Binding a Mixed Greasy and Charged Surface: An Antibody Fv Against Ribosomal Protein uL22

The target was the bacterial large ribosomal subunit protein uL22, a protein that binds ribosomal RNA. The site posed a common chemical problem. Helices presented a patch of small and medium greasy side chains, while lysines, a glutamate and a histidine stood around it. A binder had to fill the greasy part with matching shapes, yet still offer polar or charged partners at the rim. The structures and the binding outcomes below were all computed, not measured, and any of them could be mistaken.

Target, uL22: MEYQATTKYIRTSTRKVRLIADAIRGKRVDRAIAILAMTPKIAAEPILKTLLSAIANAKKTVADAHTLGITQIIVMGGPVMKRFHAVSRGMAHAYKKRMTHVKIVIEEKGDQPSSKAGK

Starting antibody Fv, heavy chain then light chain: VH: QVQLVQSGGEVKKPGASVKVSCKASGYTSDLYVISWVRQAPGQGLEWMGWILIFAGVTKYAQKVQGRVSMTIDTHTSTANMELRSLRSDDTAVYYCAKLFLSMFTVSDDPLEDVWGQGTTVTVSS VL: DVVMTQSPLSLPVTLGQPASISCRSSQSLVSNNGDSDLSWFQQRPGQSPRRLIYKASSRASGVPDRFSGSGSGTDFTLKISRVEAEDVGVYYCMQDAQWPITFGGGTKVEIK

Predicted starting complex, target first:
Amino acid sequence: MEYQATTKYIRTSTRKVRLIADAIRGKRVDRAIAILAMTPKIAAEPILKTLLSAIANAKKTVADAHTLGITQIIVMGGPVMKRFHAVSRGMAHAYKKRMTHVKIVIEEKGDQPSSKAGK
Amino acid sequence: QVQLVQSGGEVKKPGASVKVSCKASGYTSDLYVISWVRQAPGQGLEWMGWILIFAGVTKYAQKVQGRVSMTIDTHTSTANMELRSLRSDDTAVYYCAKLFLSMFTVSDDPLEDVWGQGTTVTVSS
Amino acid sequence: DVVMTQSPLSLPVTLGQPASISCRSSQSLVSNNGDSDLSWFQQRPGQSPRRLIYKASSRASGVPDRFSGSGSGTDFTLKISRVEAEDVGVYYCMQDAQWPITFGGGTKVEIK
Repeated sequence: MEYQATTKYIRTSTRKVRLIADAIRGKRVDRAIAILAMTPKIAAEPILKTLLSAIANAKKTVADAHTLGITQIIVMGGPVMKRFHAVSRGMAHAYKKRMTHVKIVIEEKGDQPSSKAGK
Repeated sequence: QVQLVQSGGEVKKPGASVKVSCKASGYTSDLYVISWVRQAPGQGLEWMGWILIFAGVTKYAQKVQGRVSMTIDTHTSTANMELRSLRSDDTAVYYCAKLFLSMFTVSDDPLEDVWGQGTTVTVSS
Repeated sequence: DVVMTQSPLSLPVTLGQPASISCRSSQSLVSNNGDSDLSWFQQRPGQSPRRLIYKASSRASGVPDRFSGSGSGTDFTLKISRVEAEDVGVYYCMQDAQWPITFGGGTKVEIK
């Protein structure tokens, strides 16, 4: 039972997003929300919104989705050369746009009993 | 939806403490944060802080930092705000609220604001 | 802290006429997705506040369409196209772009 969400085109640097991702990787969803809420909003908001979107997807089938665990956070990024021609508006220039993408996967974890408990 | 019911009004002397409670009832699965907002007589709204329900983590406004404590009892679904070292300018109506906050909202959430009825705290010298 | 400044502080209006309230923030309220994290609240006498507008220009559920919000970044406006008697009260802007959340000082709308 995996649930996921992805946010693309995050303006926060990939390095900063990875630091935040590392802080919440493997945590229960409710713990991760607490960590993100204590992080400066401009940096944490896109990651928190991605997590909340994954939770919303899980809530379609699981009542207590906030007790799920974060099993994967994938941070993708790097320079993306994107040329904007603003000639129709009187200016042209090329620019390099840094884009970060984050995918968060949540699932049931840690609640599976040992084989003796039989789940 | 969620309903927030607050404790009754109180009269306090300067230097005392007050604790205002806020009980959540109804369906609460999307309730992550309780905010506290106060309003002095004839004056505007002042945000005091919020508490995360599941982790008990708080953020306080600078003006009340050091004098306020916000807690949550998840067993009773009751949030508490304690304000210590009361002054006459702490006389106000104190609200708990589930507020729509941009950080805690997914894109098409139908969440509505829910306000408690308010608790009048009077600090008389 | 982000300072929210409203003008005017008091706004007497004739019934049926438009009203306009200004709000300015000391810092940009633009979020990562380009929205401005600015809300407008109405507080009728003796009542809890009610959200009218979120994200600068989106009307909250159940809010009449005579209320509209505009602006971005640091300068915002709430407009009432035709004031009704029930619109009497105090109006507040609020930002949640940065901690702590802050409100404007309020604009009292009254019928003259």

Residues were numbered sequentially along each chain, not by an antibody scheme. In the starting model, heavy-chain L52 and V57 covered the target's I33, A34 and A37, while heavy-chain F54 lay against the target's H66. Heavy-chain M103, F104 and V106 met the target's L48 and L52. On the other side, light-chain D37 formed a salt bridge with the target's K41, although it also sat near E45, which carries the same charge. This starting design was the first baseline.

1. The first mutant carried one swap, heavy-chain L52R, in the second heavy-chain loop. It seemed from the prediction that this mutant would bind the target far less strongly than the baseline, which therefore stayed in place. L52 had rested on the target's I33 and A37. With R52, the model could not settle on a reliable placement, so no new contacts could be read. A likely reason is that a long, charged side chain was a poor replacement for a greasy one against isoleucine and alanine.

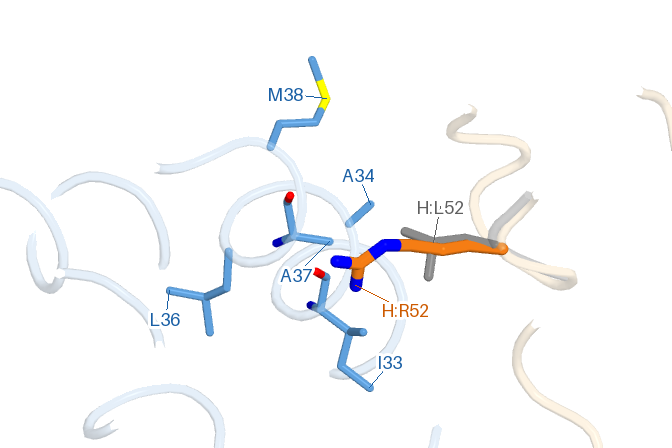
Close-up of heavy-chain L52R laid onto the earlier design's pose, with the old side chain gray, the new one orange and target residues I33, A34, L36, A37 and M38 blue. Throughout, dashed lines are the polar contacts of just the one model drawn; some don't hold up in repeat predictions, and the text doesn't count them.

2. The next mutant combined heavy-chain F104L with light-chain S31G. Predicted binding affinity following the two swaps turned out far lower, and the baseline was kept. F104, in the third heavy-chain loop, had packed against the target's L48; S31 had only grazed E45. Again the model gave no dependable placement. Leucine is smaller than phenylalanine and lacks its ring, so lost contact with L48 may have contributed, but the pair was never separated.

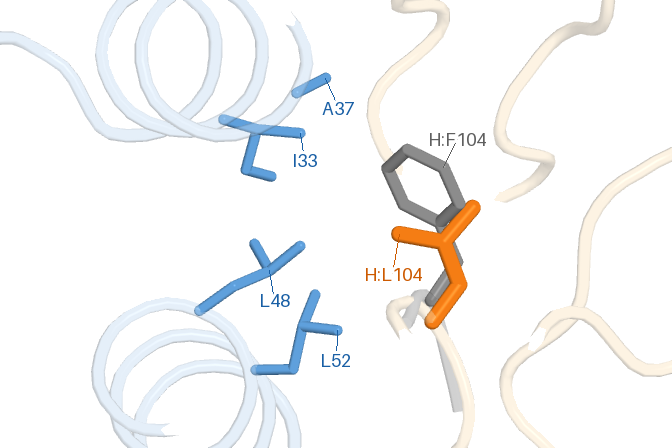
Close-up of heavy-chain F104L, with target residues I33, A37, L48 and L52.

3. Two swaps in the second heavy-chain loop came together here: L52F and F54Y. With both taken on, the binder's engagement with the target was predicted to be enhanced, so F52 and Y54 entered the baseline. F52 kept its contact with the target's I33 and reached the target's L52 in place of A37. Y54 touched V29, I33, I55, A65 and H66, where F54 had met only H66. Its side chain also hydrogen-bonded to the backbone of A65 and H66, and its own backbone bonded to H66. Nearby, heavy-chain D30 gained a salt bridge with K59, and L31 reached A56 and K59. The broader aromatic packing probably helped, though the credit cannot be divided between the swaps.

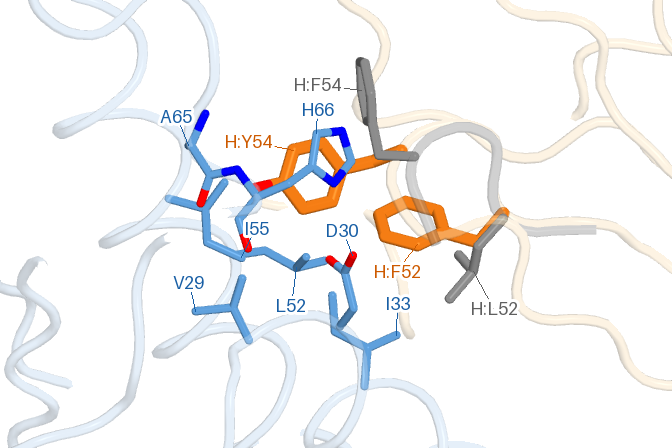
Close-up of heavy-chain L52F and F54Y, with the old binder laid onto the new pose and target residues V29, D30, I33, L52, I55, A65 and H66.

4. This mutant carried three heavy-chain swaps: S29D, L31I and Y54N. Following them, the complex with the target was predicted to be far less stable, and the baseline did not change. D29 stayed at the edge of K59, much as S29 had. I31 lost the steady contacts that L31 had made with I55, A56 and K59. N54 kept only H66, through packing and a hydrogen bond, and D30 lost its salt bridge with K59. The likeliest reading is that a small polar side chain at 54 could not replace the ring's greasy contacts, but the other two swaps may share the blame.

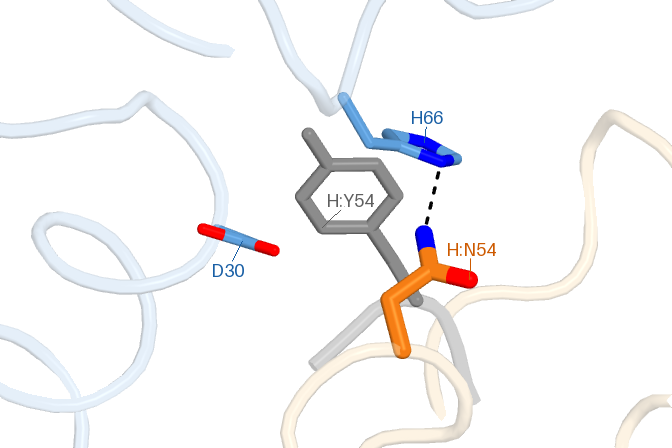
Close-up of heavy-chain Y54N, with the old binder laid onto the new pose and target residues D30 and H66.

5. Heavy-chain F52L and Y54L were tried together with light-chain V30W. It seemed from the prediction that this mutant would bind the target far less strongly than the baseline, which was retained. L52 held the target's I33 but lost its L52. L54 touched D30, A65 and H66, giving up V29, I33, I55 and the tyrosine's hydrogen bonds. W30 made no steady contact. Leucine is greasy but has no aromatic ring, so reduced packing across the two heavy-chain positions is a reasonable inference; the separate effects remained unknown.

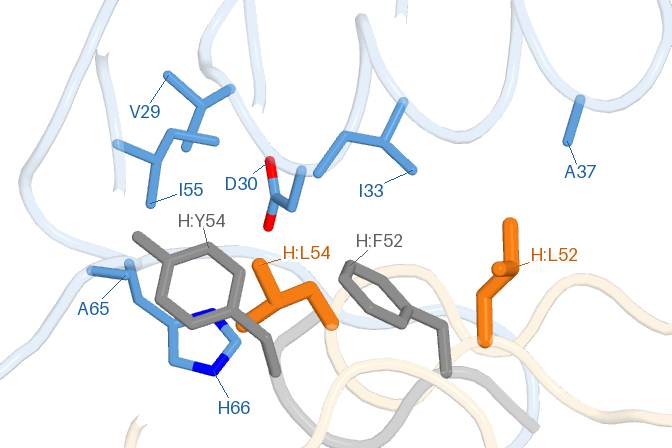
Close-up of heavy-chain F52L and Y54L, with target residues V29, D30, I33, A37, I55, A65 and H66.

6. Three heavy-chain swaps followed: V33T, Y54F and P110D. Predicted binding affinity with all three turned out higher, so T33, F54 and D110 joined F52 in the baseline. Position 54 thus returned to its starting residue, now beside F52. F54 kept the packing on V29, I33, I55, A65 and H66 but had no hydroxyl with which to bond to the backbone there. Neither position 33 nor position 110 touched the target steadily before or after. The contacts did not explain the gain, and none of the three swaps could be given the credit.

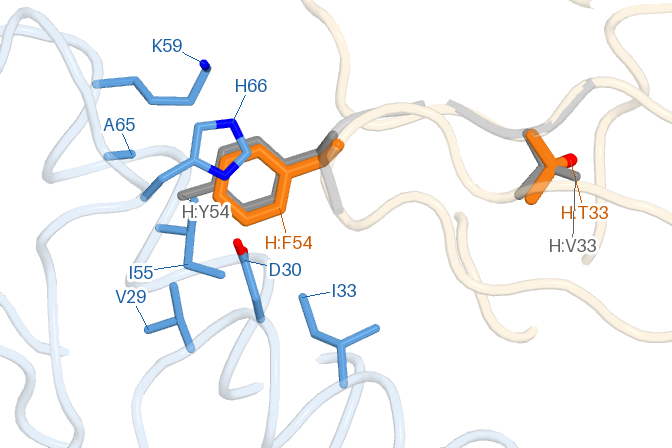
Close-up of heavy-chain V33T and Y54F, with target residues V29, D30, I33, I55, K59, A65 and H66.

7. One swap, heavy-chain S29N, was made in the first heavy-chain loop. With N29 taken on, the binder's engagement with the target was predicted to be preserved, at about the baseline's level, and S29 was kept. Both residues only skimmed the target's K59. Exchanging one small, uncharged polar side chain for another probably mattered little at such a marginal contact.

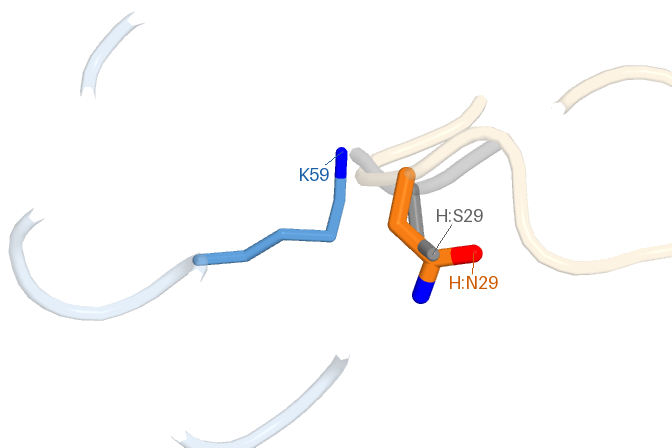
Close-up of heavy-chain S29N, with target residue K59.

8. The light-chain swap P100D sat in the third light-chain loop. Following it, the complex with the target was predicted to be more stable, and D100 was carried forward. Neither P100 nor D100 touched the target steadily. Elsewhere, the backbones of heavy-chain T105 and light-chain A97 gained hydrogen bonds to K49 and K41, and the light-chain N32 side chain gained one to the backbone of R11. Heavy-chain M103 lost its packing on L48. The swap itself was isolated here, but its contacts offered no direct cause for the improvement.

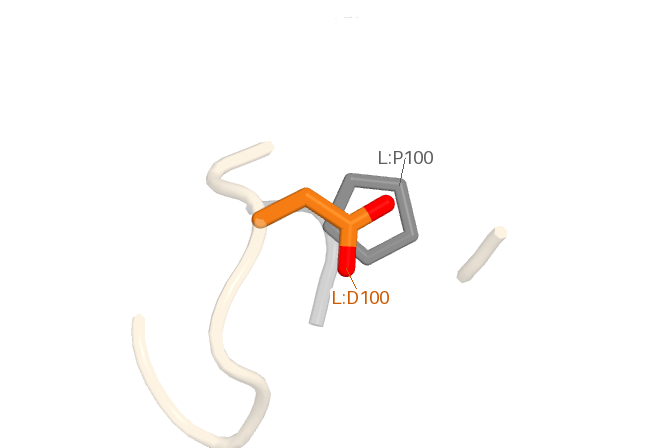
Close-up of light-chain P100D, where no target residue is close enough to be drawn.

9. This mutant joined heavy-chain G56W to light-chain D96W and W99S. It seemed from the prediction that it would bind the target far less strongly than the baseline, which stood. W99 had packed on L36, A37, K41 and L48, with a side-chain hydrogen bond to the backbone of T39; S99 touched only D30. W96 moved to R31 and M38, W56 made no steady contact, and the whole pose shifted. Losing a large aromatic side chain at light-chain 99 may have hurt, but three simultaneous swaps left that unproven.

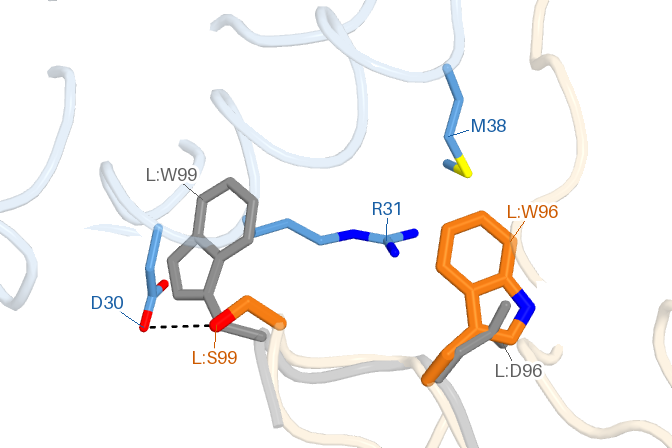
Close-up of light-chain D96W and W99S, with the old binder laid onto the new pose and target residues D30, R31 and M38.

10. Light-chain D96W was then tested alone. Predicted binding affinity turned out essentially unchanged, and D96 stayed in the baseline. W96 kept the backbone hydrogen bond to K41 and added packing on that lysine, while heavy-chain S102 lost its hydrogen bond to K41. Because the shared bond came from the backbone, the side chain was probably less critical here. This swap alone therefore did not account for the previous mutant's large predicted loss.

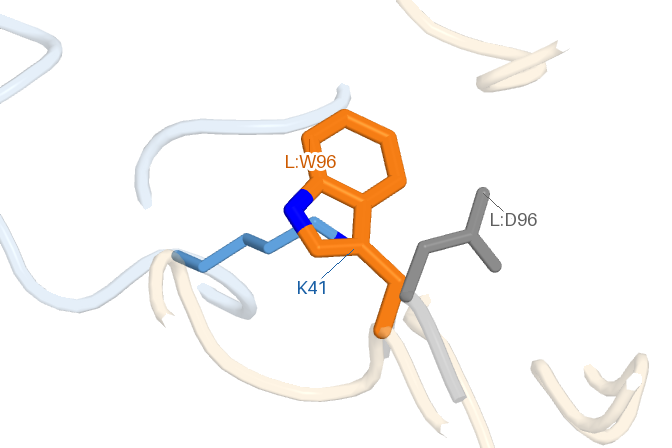
Close-up of light-chain D96W, with target residue K41.

11. Heavy-chain A55S was paired with light-chain D96N. With both taken on, the binder's engagement with the target was predicted to be preserved, and the baseline kept A55 and D96. S55 still packed on I33 but lost D30. N96 retained the backbone hydrogen bond to K41. Serine is only slightly larger than alanine, which may be why position 55 accepted it.

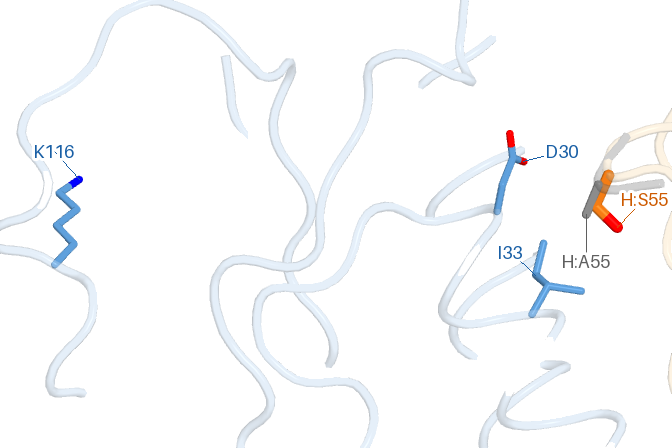
Close-up of heavy-chain A55S, with target residues D30, I33 and K116.

12. Two swaps in the second heavy-chain loop, I53E and A55Y, came next. Following them, the complex with the target was predicted to be far less stable, and neither was kept. Y55 actually gained contacts, reaching V29, D30, I33 and H66 and hydrogen-bonding through its side chain to the backbone of A65. Position 53 had no steady contact with either residue. Meanwhile L31 lost I55 and K59, and F54 lost I33. Perhaps the bulky tyrosine displaced its neighbours, but the effect of I53E was not isolated.

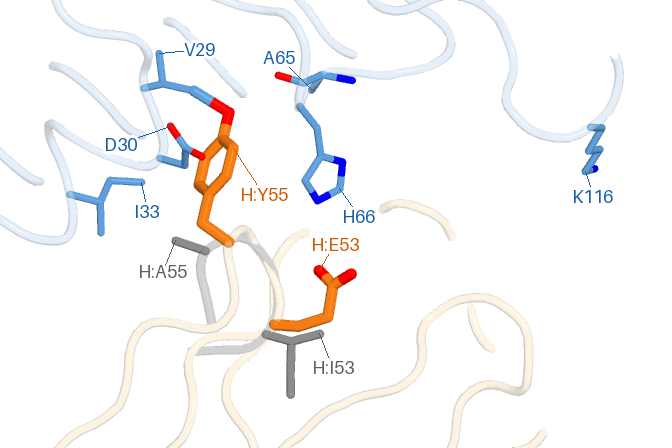
Close-up of heavy-chain I53E and A55Y, with target residues V29, D30, I33, A65, H66 and K116.

13. The single swap heavy-chain D30G removed a charged side chain from the first heavy-chain loop. It seemed from the prediction that this mutant would bind the target about as strongly as the baseline, which kept D30. The salt bridge with K59 disappeared, while the backbone of S29 gained a hydrogen bond to the same lysine. That replacement may have offset the loss.

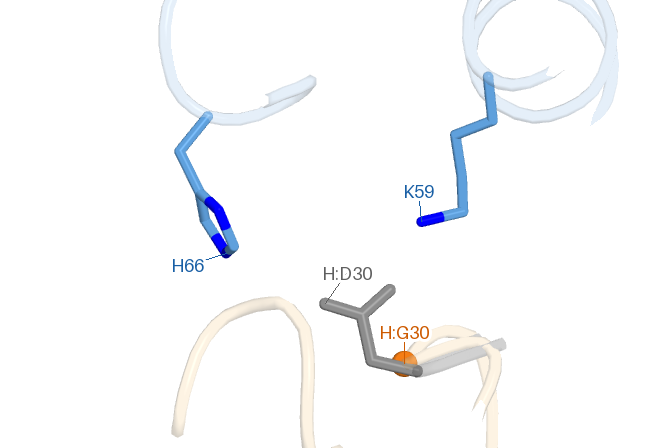
Close-up of heavy-chain D30G, with target residues K59 and H66.

14. Light-chain V30W was now tried by itself. Predicted binding affinity turned out about the same, and V30 remained. Valine and tryptophan both made only marginal contact with the target's I42, so the extra bulk probably found little to pack against.

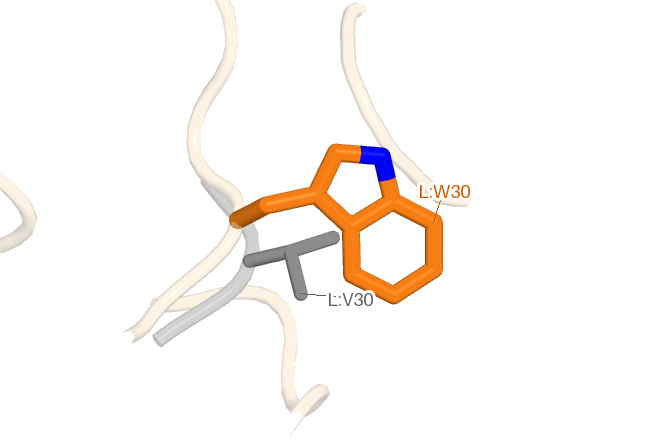
Close-up of light-chain V30W, where no target residue is close enough to be drawn.

15. Heavy-chain L31F was combined with heavy-chain F54D. With both taken on, the binder's engagement with the target was predicted to be severely impaired, and the baseline held. F31 kept the contacts with I55, A56 and K59 and added the target's L52. D54 formed a salt bridge with K59 and kept the backbone hydrogen bond to H66, but lost the packing on V29, I33, I55, A65 and H66. The new salt bridge probably did not repay that greasy contact, though the two swaps were not tested apart.

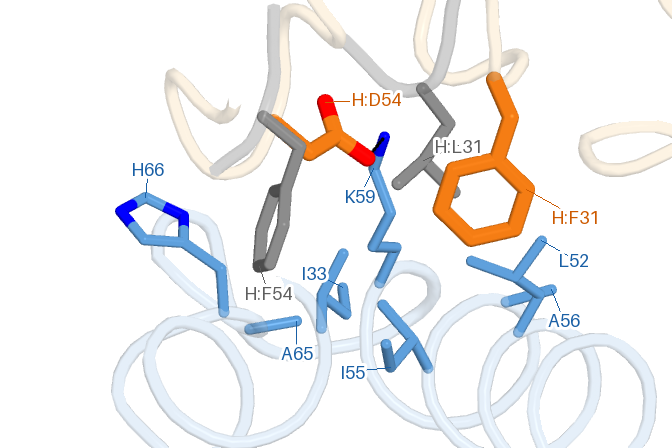
Close-up of heavy-chain L31F and F54D, with target residues I33, L52, I55, A56, K59, A65 and H66.

The overall best was therefore the mutant carrying heavy-chain V33T, L52F and P110D with light-chain P100D. It was predicted to bind far more strongly than the starting design.

Final design, heavy chain then light chain: VH: QVQLVQSGGEVKKPGASVKVSCKASGYTSDLYTISWVRQAPGQGLEWMGWIFIFAGVTKYAQKVQGRVSMTIDTHTSTANMELRSLRSDDTAVYYCAKLFLSMFTVSDDDLEDVWGQGTTVTVSS VL: DVVMTQSPLSLPVTLGQPASISCRSSQSLVSNNGDSDLSWFQQRPGQSPRRLIYKASSRASGVPDRFSGSGSGTDFTLKISRVEAEDVGVYYCMQDAQWDITFGGGTKVEIK

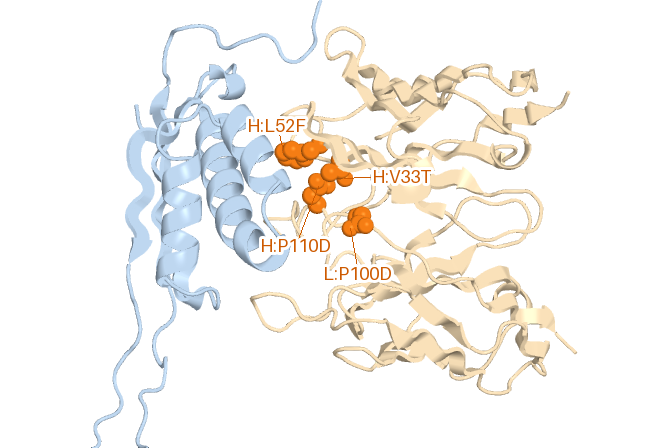
The whole final complex, with the target pale blue, the binder pale orange and the side chains that differ from the start shown as orange spheres.

What this target wants from a binder, as far as the predictions go, is aromatic bulk on the greasy helical patch and polar partners at its rim. Heavy-chain 54 carried much of the contact. The predictions favored phenylalanine or tyrosine there; mutants with asparagine, leucine or aspartate all fell far behind, though always alongside other swaps. Heavy-chain 52 favored a greasy side chain: phenylalanine appeared in the best design, leucine served in the starting one, and arginine alone was strongly disfavored. Position 55 accepted alanine or serine, while tyrosine came with a large predicted loss in a paired test.

Keeping heavy-chain F104 against L48 and light-chain W99 over L36, A37, K41 and L48 is the cautious choice, since the mutants lacking them did poorly, but neither was tested alone. At the rim, light-chain D37 paired with K41 throughout the baselines and was never varied. Heavy-chain D30 looked useful but replaceable, and light-chain 96 tolerated several side chains while its backbone held K41. The main things to avoid are a charge pressed into the greasy patch and the trading of broad packing for one polar contact. Finally, light-chain P100D improved the prediction without touching the target, a reminder that a contact list does not explain everything.